Side-chain changes in a minibinder against a VOC family protein

The target is a VOC family protein from an Alphaproteobacteria bacterium.

Target sequence: MARIKHIALVTDDPAKTAEFYKQHFGLTELYRRPTDTGEKGVWLSDGYIYFAILKYGTGDAPKLGPGQTSDLRGIHHIGFQVDDIQETAAALEAAGVQPAPMDRSRPREVRPMGPPSEAVNLKYLGPDAVHFDVRQRGWDEAIELGMDRYELTPANEKAAE

Starting binder sequence: MKIRLRLNGVKLIVEIEDDKVIVIMLKESDNPEKMKKIMEELAKEVSEYLNTDKPVYFIILDD

Structure prediction before any mutation:
């Protein structure tokens, strides 16, 4: 049985929107990624869900599905964690489920410095053009990294210069 | 074997398998050239830390 592990929400102001959910529901901030003038995204979690709060700009046009425009706001996609990504992908494709526009270059083969084959993130269009992600692994590890609940080995901490 | 490292200011989960090393990290940059350079430097640092010639693979978490 798959598990729902990921939600992505598109907003005009990721920092403000993230603060709403942190303030009212006590979600943990995993990390944030800046732009020149604000935040590209803020990622939260309840310990289970990898919750992305994103700002889409002009460079994100390939992430729009049929019937969507550049003013899209709200939930953009959900993510399903599955036991076998290759088996799931084969079943979805045999059922005629369409890859999402931004997934047109998904690798099926292992590449140097790329993910191993069991760790790809595949993107599809579901009913009513709702985007969904499929992963075998990655979201639990992202939550682990973001929550800083583990003692990190203080190896080579060269300055970020 | 699985270890947690901070190299070059980046938090990593590193899985060491018989035939490969897997580096798991959050995406650091939306610039593809900058991201590629970050990954190349981390692969070198991880290989040196582990004293290994095993191939390095990455799991990059973003959206």
């Amino acid at each position: 049985m798959a598990r729902i592990k990921h939600i992505a929400l598109v907003t005009d102001d990721p920092a403000k929107t993230a603060e709403f959910y942190k303030q009212h529901f006590g979600l943990t901030e995993l990390y944030r990624r800046p732009t020149d003038t604000g935040e590209k995204g803020v990622w939260l979690s309840d310990g289970y869900i990898y919750f992305a709060i994103l700002k889409y700009g002009t460079g994100d046009a390939p992430k729009l599905g049929p019937g969507q425009t550049s003013d899209l706001r709200g939930i953009h996609h959900i993510g399903f964690q599955v036991d076998d990504i290759q088996e799931t992908a084969a079943a979805l494709e045999a059922a005629g489920v369409q890859p999402a526009p931004m997934d047109r270059s998904r690798p099926r083969e292992v590449r140097p410095m790329g993910p191993p084959s069991e760790a790809v993130n595949l993107k599809y269009l579901g009913p009513d053009a709702v985007h969904f992600d499929v992963r075998q692994r990655g979201w639990d590890e992202a939550i682990e990294l973001g929550m800083d609940r583990y003692e990190l080995t203080p190896a080579n901490e060269k300055a970020a210069e | 074997m699985k270890i947690r490292l901070r190299l070059n200011g980046v938090k990593l989960i590193v899985e060491i398998e018989d035939d490969k090393v897997i580096v798991i990290m959050l995406k650091e940059s939306d610039n593809p050239e900058k991201m590629k350079k970050i990954m190349e430097e981390l692969a070198k640092e991880v290989s040196e830390y582990l004293n290994t010639d095993k191939p390095v693979y990455f799991i990059i978490l973003d959206d």

All structures and binding outcomes described here are predicted, and none has been measured.

The first candidate carries I59→V, in the binder's fourth strand, and is predicted to grip the target more firmly than the starting design. Isoleucine rests against target A119 and R137, whereas valine, one methylene smaller, only grazes P115, P116, A119 and R135. Elsewhere, binder K20 gains a salt bridge to target E118, while binder K2 loses one to E144. The smaller residue may let the binder settle differently, although its own contacts do not explain the gain. This candidate becomes the working design.

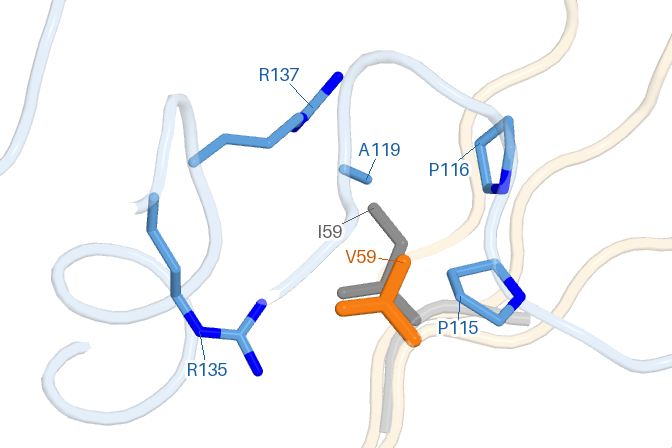
I59→V, with the old side chain in gray, the new one in orange, and target P115, P116, A119, R135 and R137 in blue. Here and below, any dashes link polar atoms that lie close in one sampled model; the text counts only contacts that most of the models share.

The predicted effect of K20→M with V56→D is to weaken binding greatly. In the working design, loop residue K20 lies against target P116 and pairs with E118, and V56 in the fourth strand makes a backbone hydrogen bond to target M113. The candidate cannot be placed reliably, so its contacts are unknown. Losing the charge pair could be responsible, as could introducing aspartate, a poor strand former.

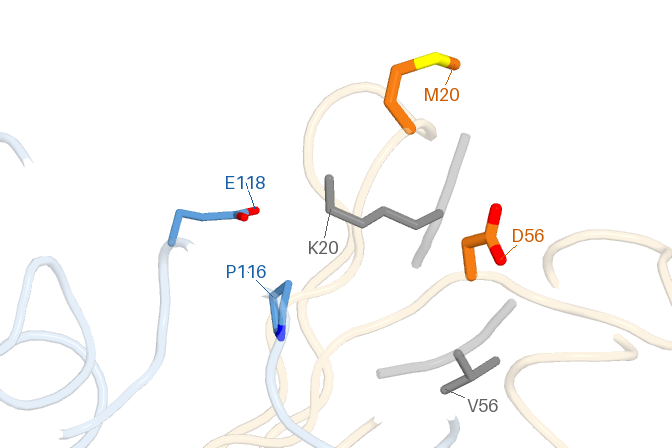
The K20→M, V56→D candidate laid onto the working design's pose, with target P116 and E118.

In models of the complex, a candidate with R6→Y and K11→I binds far less favorably than the working design. Position 6, in the first strand, has only glancing contacts before and after. In the second strand, isoleucine keeps contact with target L145 and reaches L152, but cannot replace lysine's hydrogen bond to the L145 backbone. Binder R4 also loses a backbone hydrogen bond to target T153. These polar losses may loosen the hold on the target's C-terminal stretch.

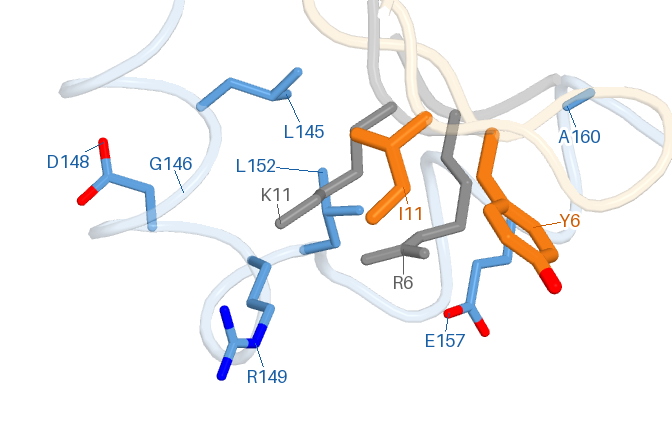
K11→I and R6→Y, shown with target residues including L145, D148, L152 and E157.

Together, R4→M and E40→Q are expected to weaken the complex. From the first strand, R4 forms a salt bridge with target E144, lies against Y150 and L152, and makes backbone hydrogen bonds to T153 and N156. Methionine still touches E144 and Y150 but retains none of these polar links. Binder position 40, in the helix, meets target M113 with either side chain, so the missing arginine is the likelier cause.

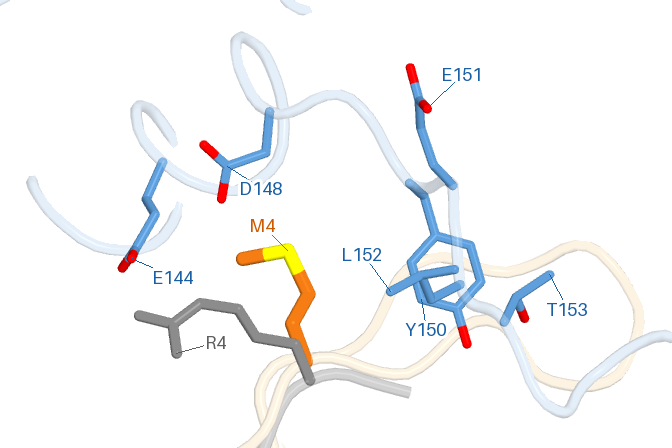
R4→M beside target E144, D148 and Y150 through T153.

Swapping in I24→E and D63→E leaves a weaker predicted binder. I24, in the third strand, leans on target E141, and glutamate there brings two negative charges together. At the binder's C-terminus, E63 preserves the salt bridge to target K123, while a backbone hydrogen bond shifts from target H6 to Y50. Repulsion at position 24 is a plausible explanation, although the mutations are not tested separately.

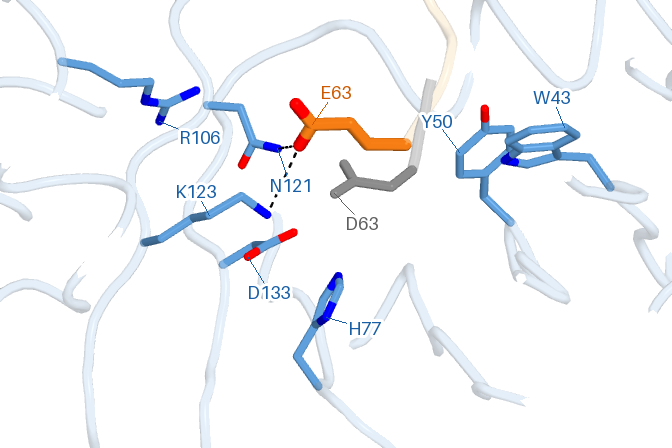
D63→E among target residues including W43, Y50, H77, K123 and D133.

For binding to the target, E15→Y with V56→W is computed to be unfavorable. In the second strand, tyrosine gives up a salt bridge to target R137, instead lying against R137 and E141 and hydrogen bonding to the latter. Tryptophan at binder position 56 loses the backbone hydrogen bond to target M113 and merely brushes P112. The added aromatic surface apparently fails to repay the lost interactions.

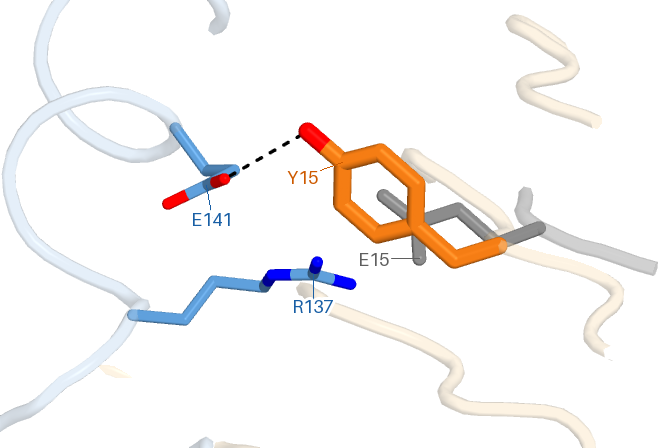
E15→Y next to target R137 and E141.

L12→I yields a binder predicted to hold the target about as firmly as the working design. Either isomer at this second-strand position only skims target L145, so moving the branch point probably changes little at the interface. The mutation is not retained.

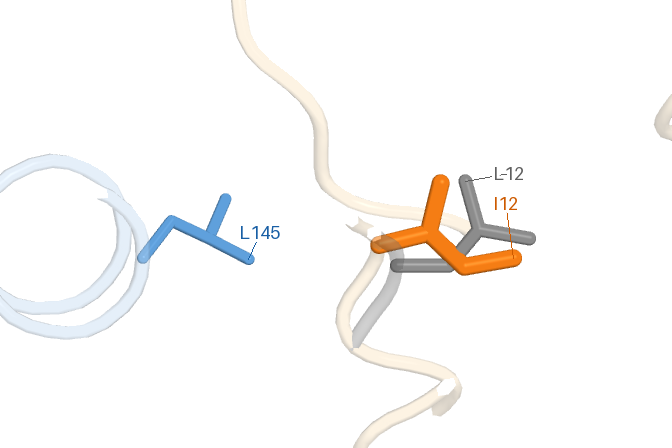
L12→I near target L145.

What R6→W and E28→Y do to modelled binding is weaken it. Tryptophan settles against target L152, which arginine only grazed, while tyrosine in the binder loop makes faint contact with target Y31, R33 and P34. Meanwhile, binder K11 shifts toward target L152 and loses both its packing and its hydrogen bond at L145. That bond also disappears in the earlier R6→Y, K11→I candidate, suggesting that it is worth more than added contact with L152.

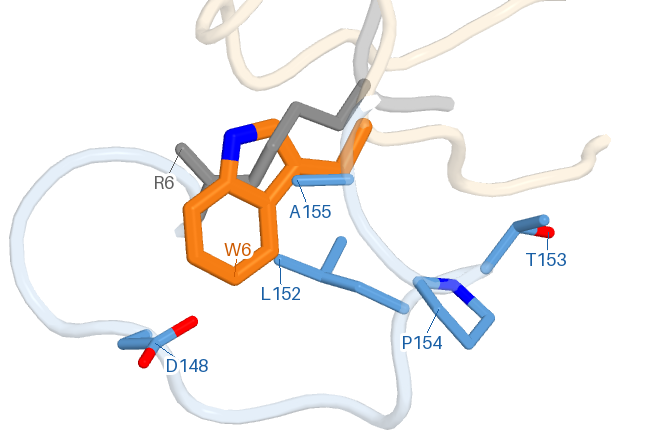
R6→W with target D148 and L152 through A155.

When modelled with the target, a candidate bearing I24→F and L61→M binds more favorably than the working design. Where isoleucine meets only target E141, phenylalanine spreads across R137, G138 and E141. In the fourth strand, the flexible methionine keeps leucine's contacts with target Y31, G138 and A142 and extends to R135 and W139. Both substitutions cover more of the surface around target G138, whose lack of a side chain plausibly leaves room for them. Their contributions cannot be separated, and both join V59 in the working design.

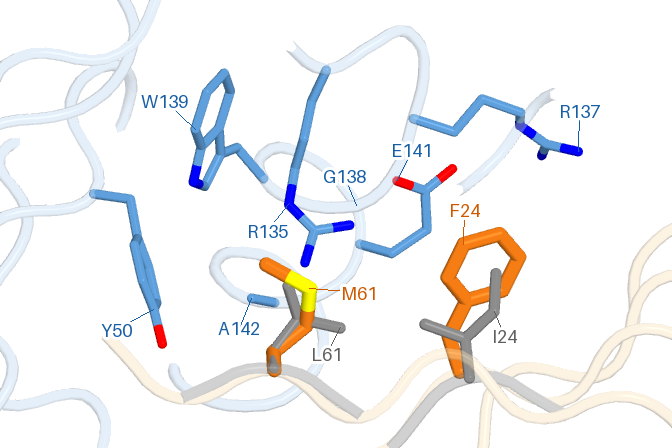
L61→M and I24→F with target residues including R135, R137, G138, W139, E141 and A142.

The combination of K20→Y and I60→V is expected to strengthen the complex. Tyrosine stays against target P116 and replaces the salt bridge to E118 with a hydrogen bond, and binder Y57 gains contact with target P115. Binder position 60, in the fourth strand, goes from grazing target R135 to having no persistent partner. Aromatic rings pack well on proline and hydroxyls can donate to carboxylates, so tyrosine may suit this site, though I60→V could also contribute. Both mutations are carried forward.

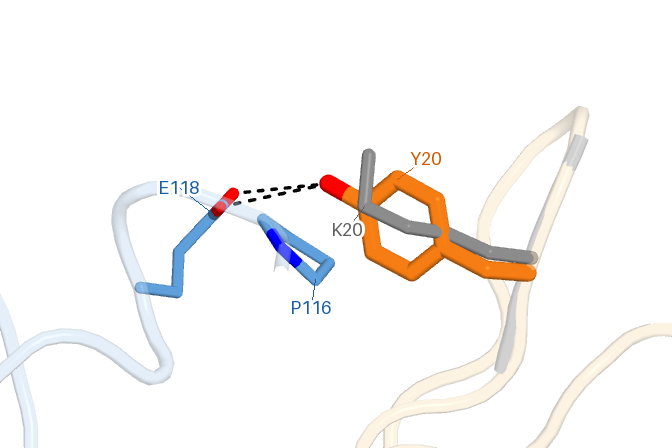
K20→Y beside target P116 and E118.

Introducing N8→M and D62→W leaves a much weaker binder in the prediction. Binder position 8, in a loop, makes no lasting contact in either form. In the binder's tail, D62 has a salt bridge to target R33 and backbone hydrogen bonds to W43 and Y50. Tryptophan loses the salt bridge and exchanges the W43 bond for one to target Y31, while neighboring binder D63 loses its hold on target H77. Lost charge and added bulk may unsettle the tail, but an effect of N8→M on the fold is not excluded.

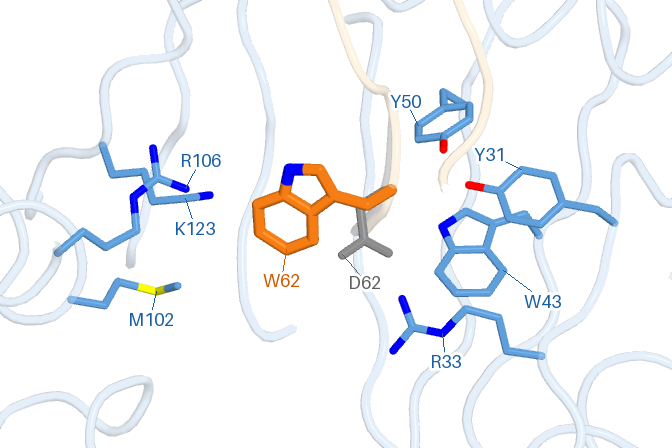
D62→W among target residues including Y31, R33, W43 and Y50.

The pairing of R4→P with I22→V is predicted to be unfavorable for binding. Proline still meets target Y150 but loses the salt bridge to E144 and the backbone hydrogen bond to T153. It has neither a charge nor an amide hydrogen, and generally fits strands poorly. In the third strand, binder position 22 shifts its contact from target E118 to P116. As with R4→M, the result points toward a need for the arginine.

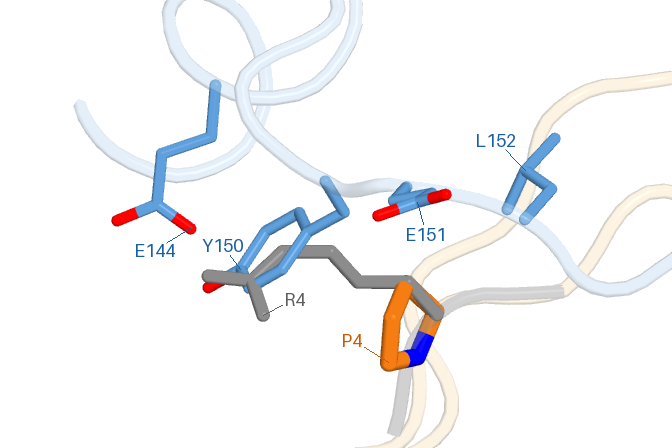
R4→P with target E144, Y150, E151 and L152.

D62→L alone yields a binder with a looser predicted grip than the working design. Leucine preserves the backbone hydrogen bonds to target W43 and Y50 but cannot pair with R33, and binder D63 no longer rests against target H77. This single change shows that the side chain at position 62 matters in the model. Since leucine and tryptophan both forfeit the salt bridge, the negative charge is probably what counts.

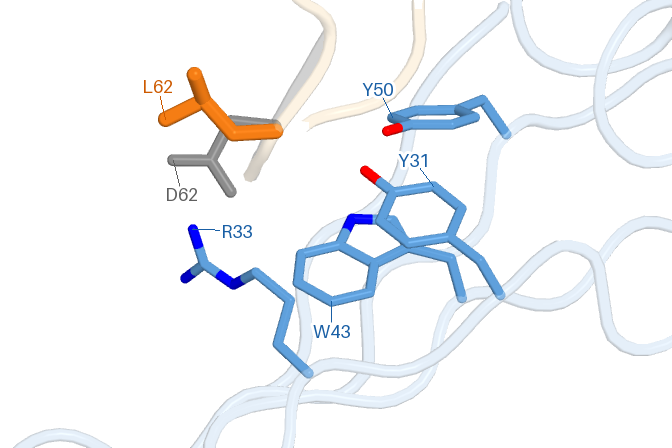
D62→L beside target Y31, R33, W43 and Y50.

The computed effect of L7→D with F24→L is to weaken binding sharply. Leucine at binder position 24 touches only target E141, giving up the ring's coverage of R137 and G138, and binder Y20 and I22 lose their contacts with target E118. In the first strand, D7 meets target A155, where L7 only brushed N156. The smaller footprint at position 24 offers one explanation, and a charge replacing a hydrophobic strand residue offers another.

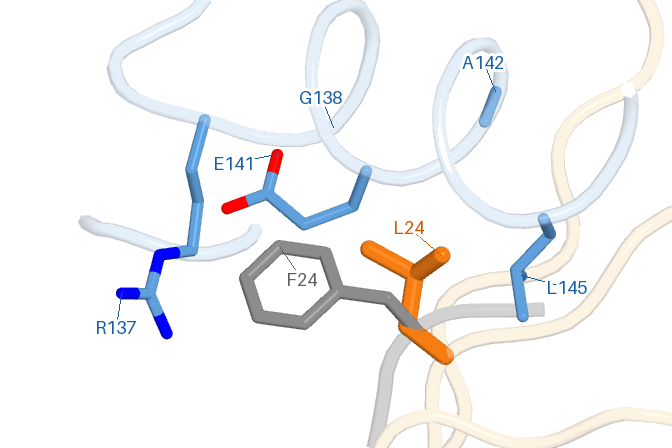
F24→L with target R137, G138, E141, A142 and L145.

In the modelled complex, a candidate with K2→G and L7→F binds about as favorably as the working design. Glycine removes a first-strand positive charge lying near target R137 and makes no lasting contact itself. Phenylalanine reaches target A159, and binder L5 gains contact with target N156. Neither the relieved repulsion nor the extra contact near the target's terminus appears to bring a net benefit, and the working design is unchanged.

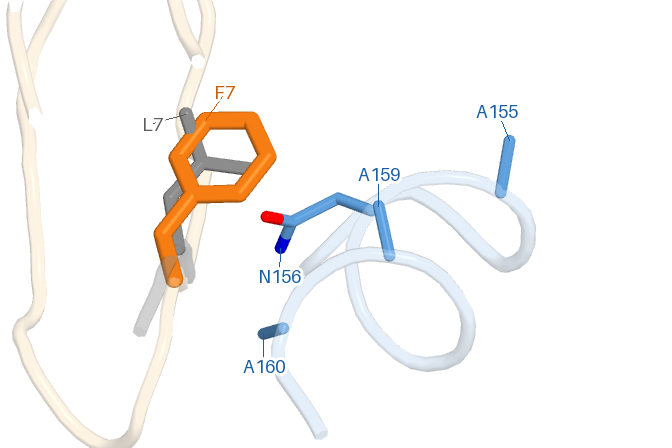
L7→F near target A155, N156, A159 and A160.

Combined, R4→G and I13→M are expected to weaken the complex. Glycine has a backbone hydrogen bond to target T153 but no side chain to offer E144 or Y150. In the second strand, methionine keeps isoleucine's contacts with target E141, E144 and L145 and adds Y150. Farther away, binder I22 loses contact with target E118, and binder D63 with target H77. Supplying the Y150 contact from another position seemingly does not make up for the arginine.

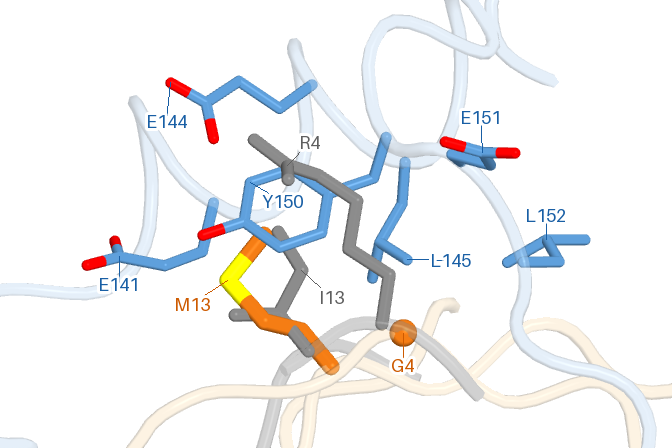
I13→M and R4→G with target E141, E144, L145 and Y150 through L152.

The best design overall therefore carries K20→Y, I24→F, I59→V, I60→V and L61→M. It is predicted to bind far better than the starting design, and its interface is modelled with confidence.

Final binder sequence: MKIRLRLNGVKLIVEIEDDYVIVFMLKESDNPEKMKKIMEELAKEVSEYLNTDKPVYFVVMDD

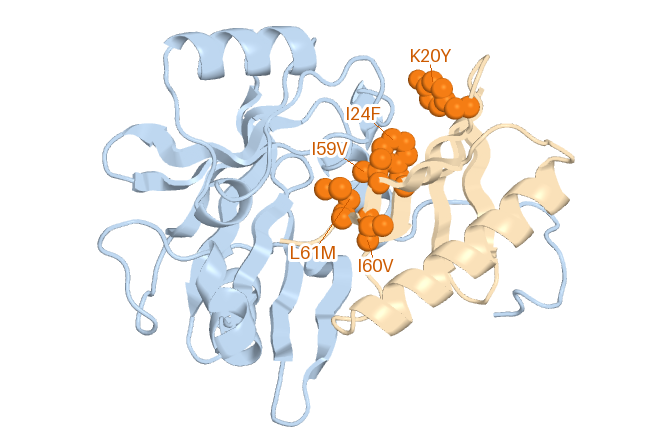
The final complex, with the target in pale blue, the binder in pale orange, and side chains that differ from the start as orange spheres.

The predictions favor a binder that covers the target surface from R135 to L145 with nonpolar side chains. An aromatic ring at binder position 24 and methionine at 61, which help as a pair, lie around target G138, while binder I13 and L26 continue the coverage to target L145. Near target P116, E118 and A119, the models prefer valine to isoleucine at binder position 59, and favor tyrosine at 20 when introduced with valine at 60.

Around this patch, the predictions favor keeping specific polar partners: binder R4 for target E144 and Y150, binder K11 for the backbone of target L145, and binder D62 for target R33. Of these, only D62 is tested by a lone mutation. The changes to avoid are those that remove these partners and, on the evidence of paired mutations, those that put an acidic or smaller residue at binder position 24, an aromatic residue at 6, or aspartate or tryptophan at 56.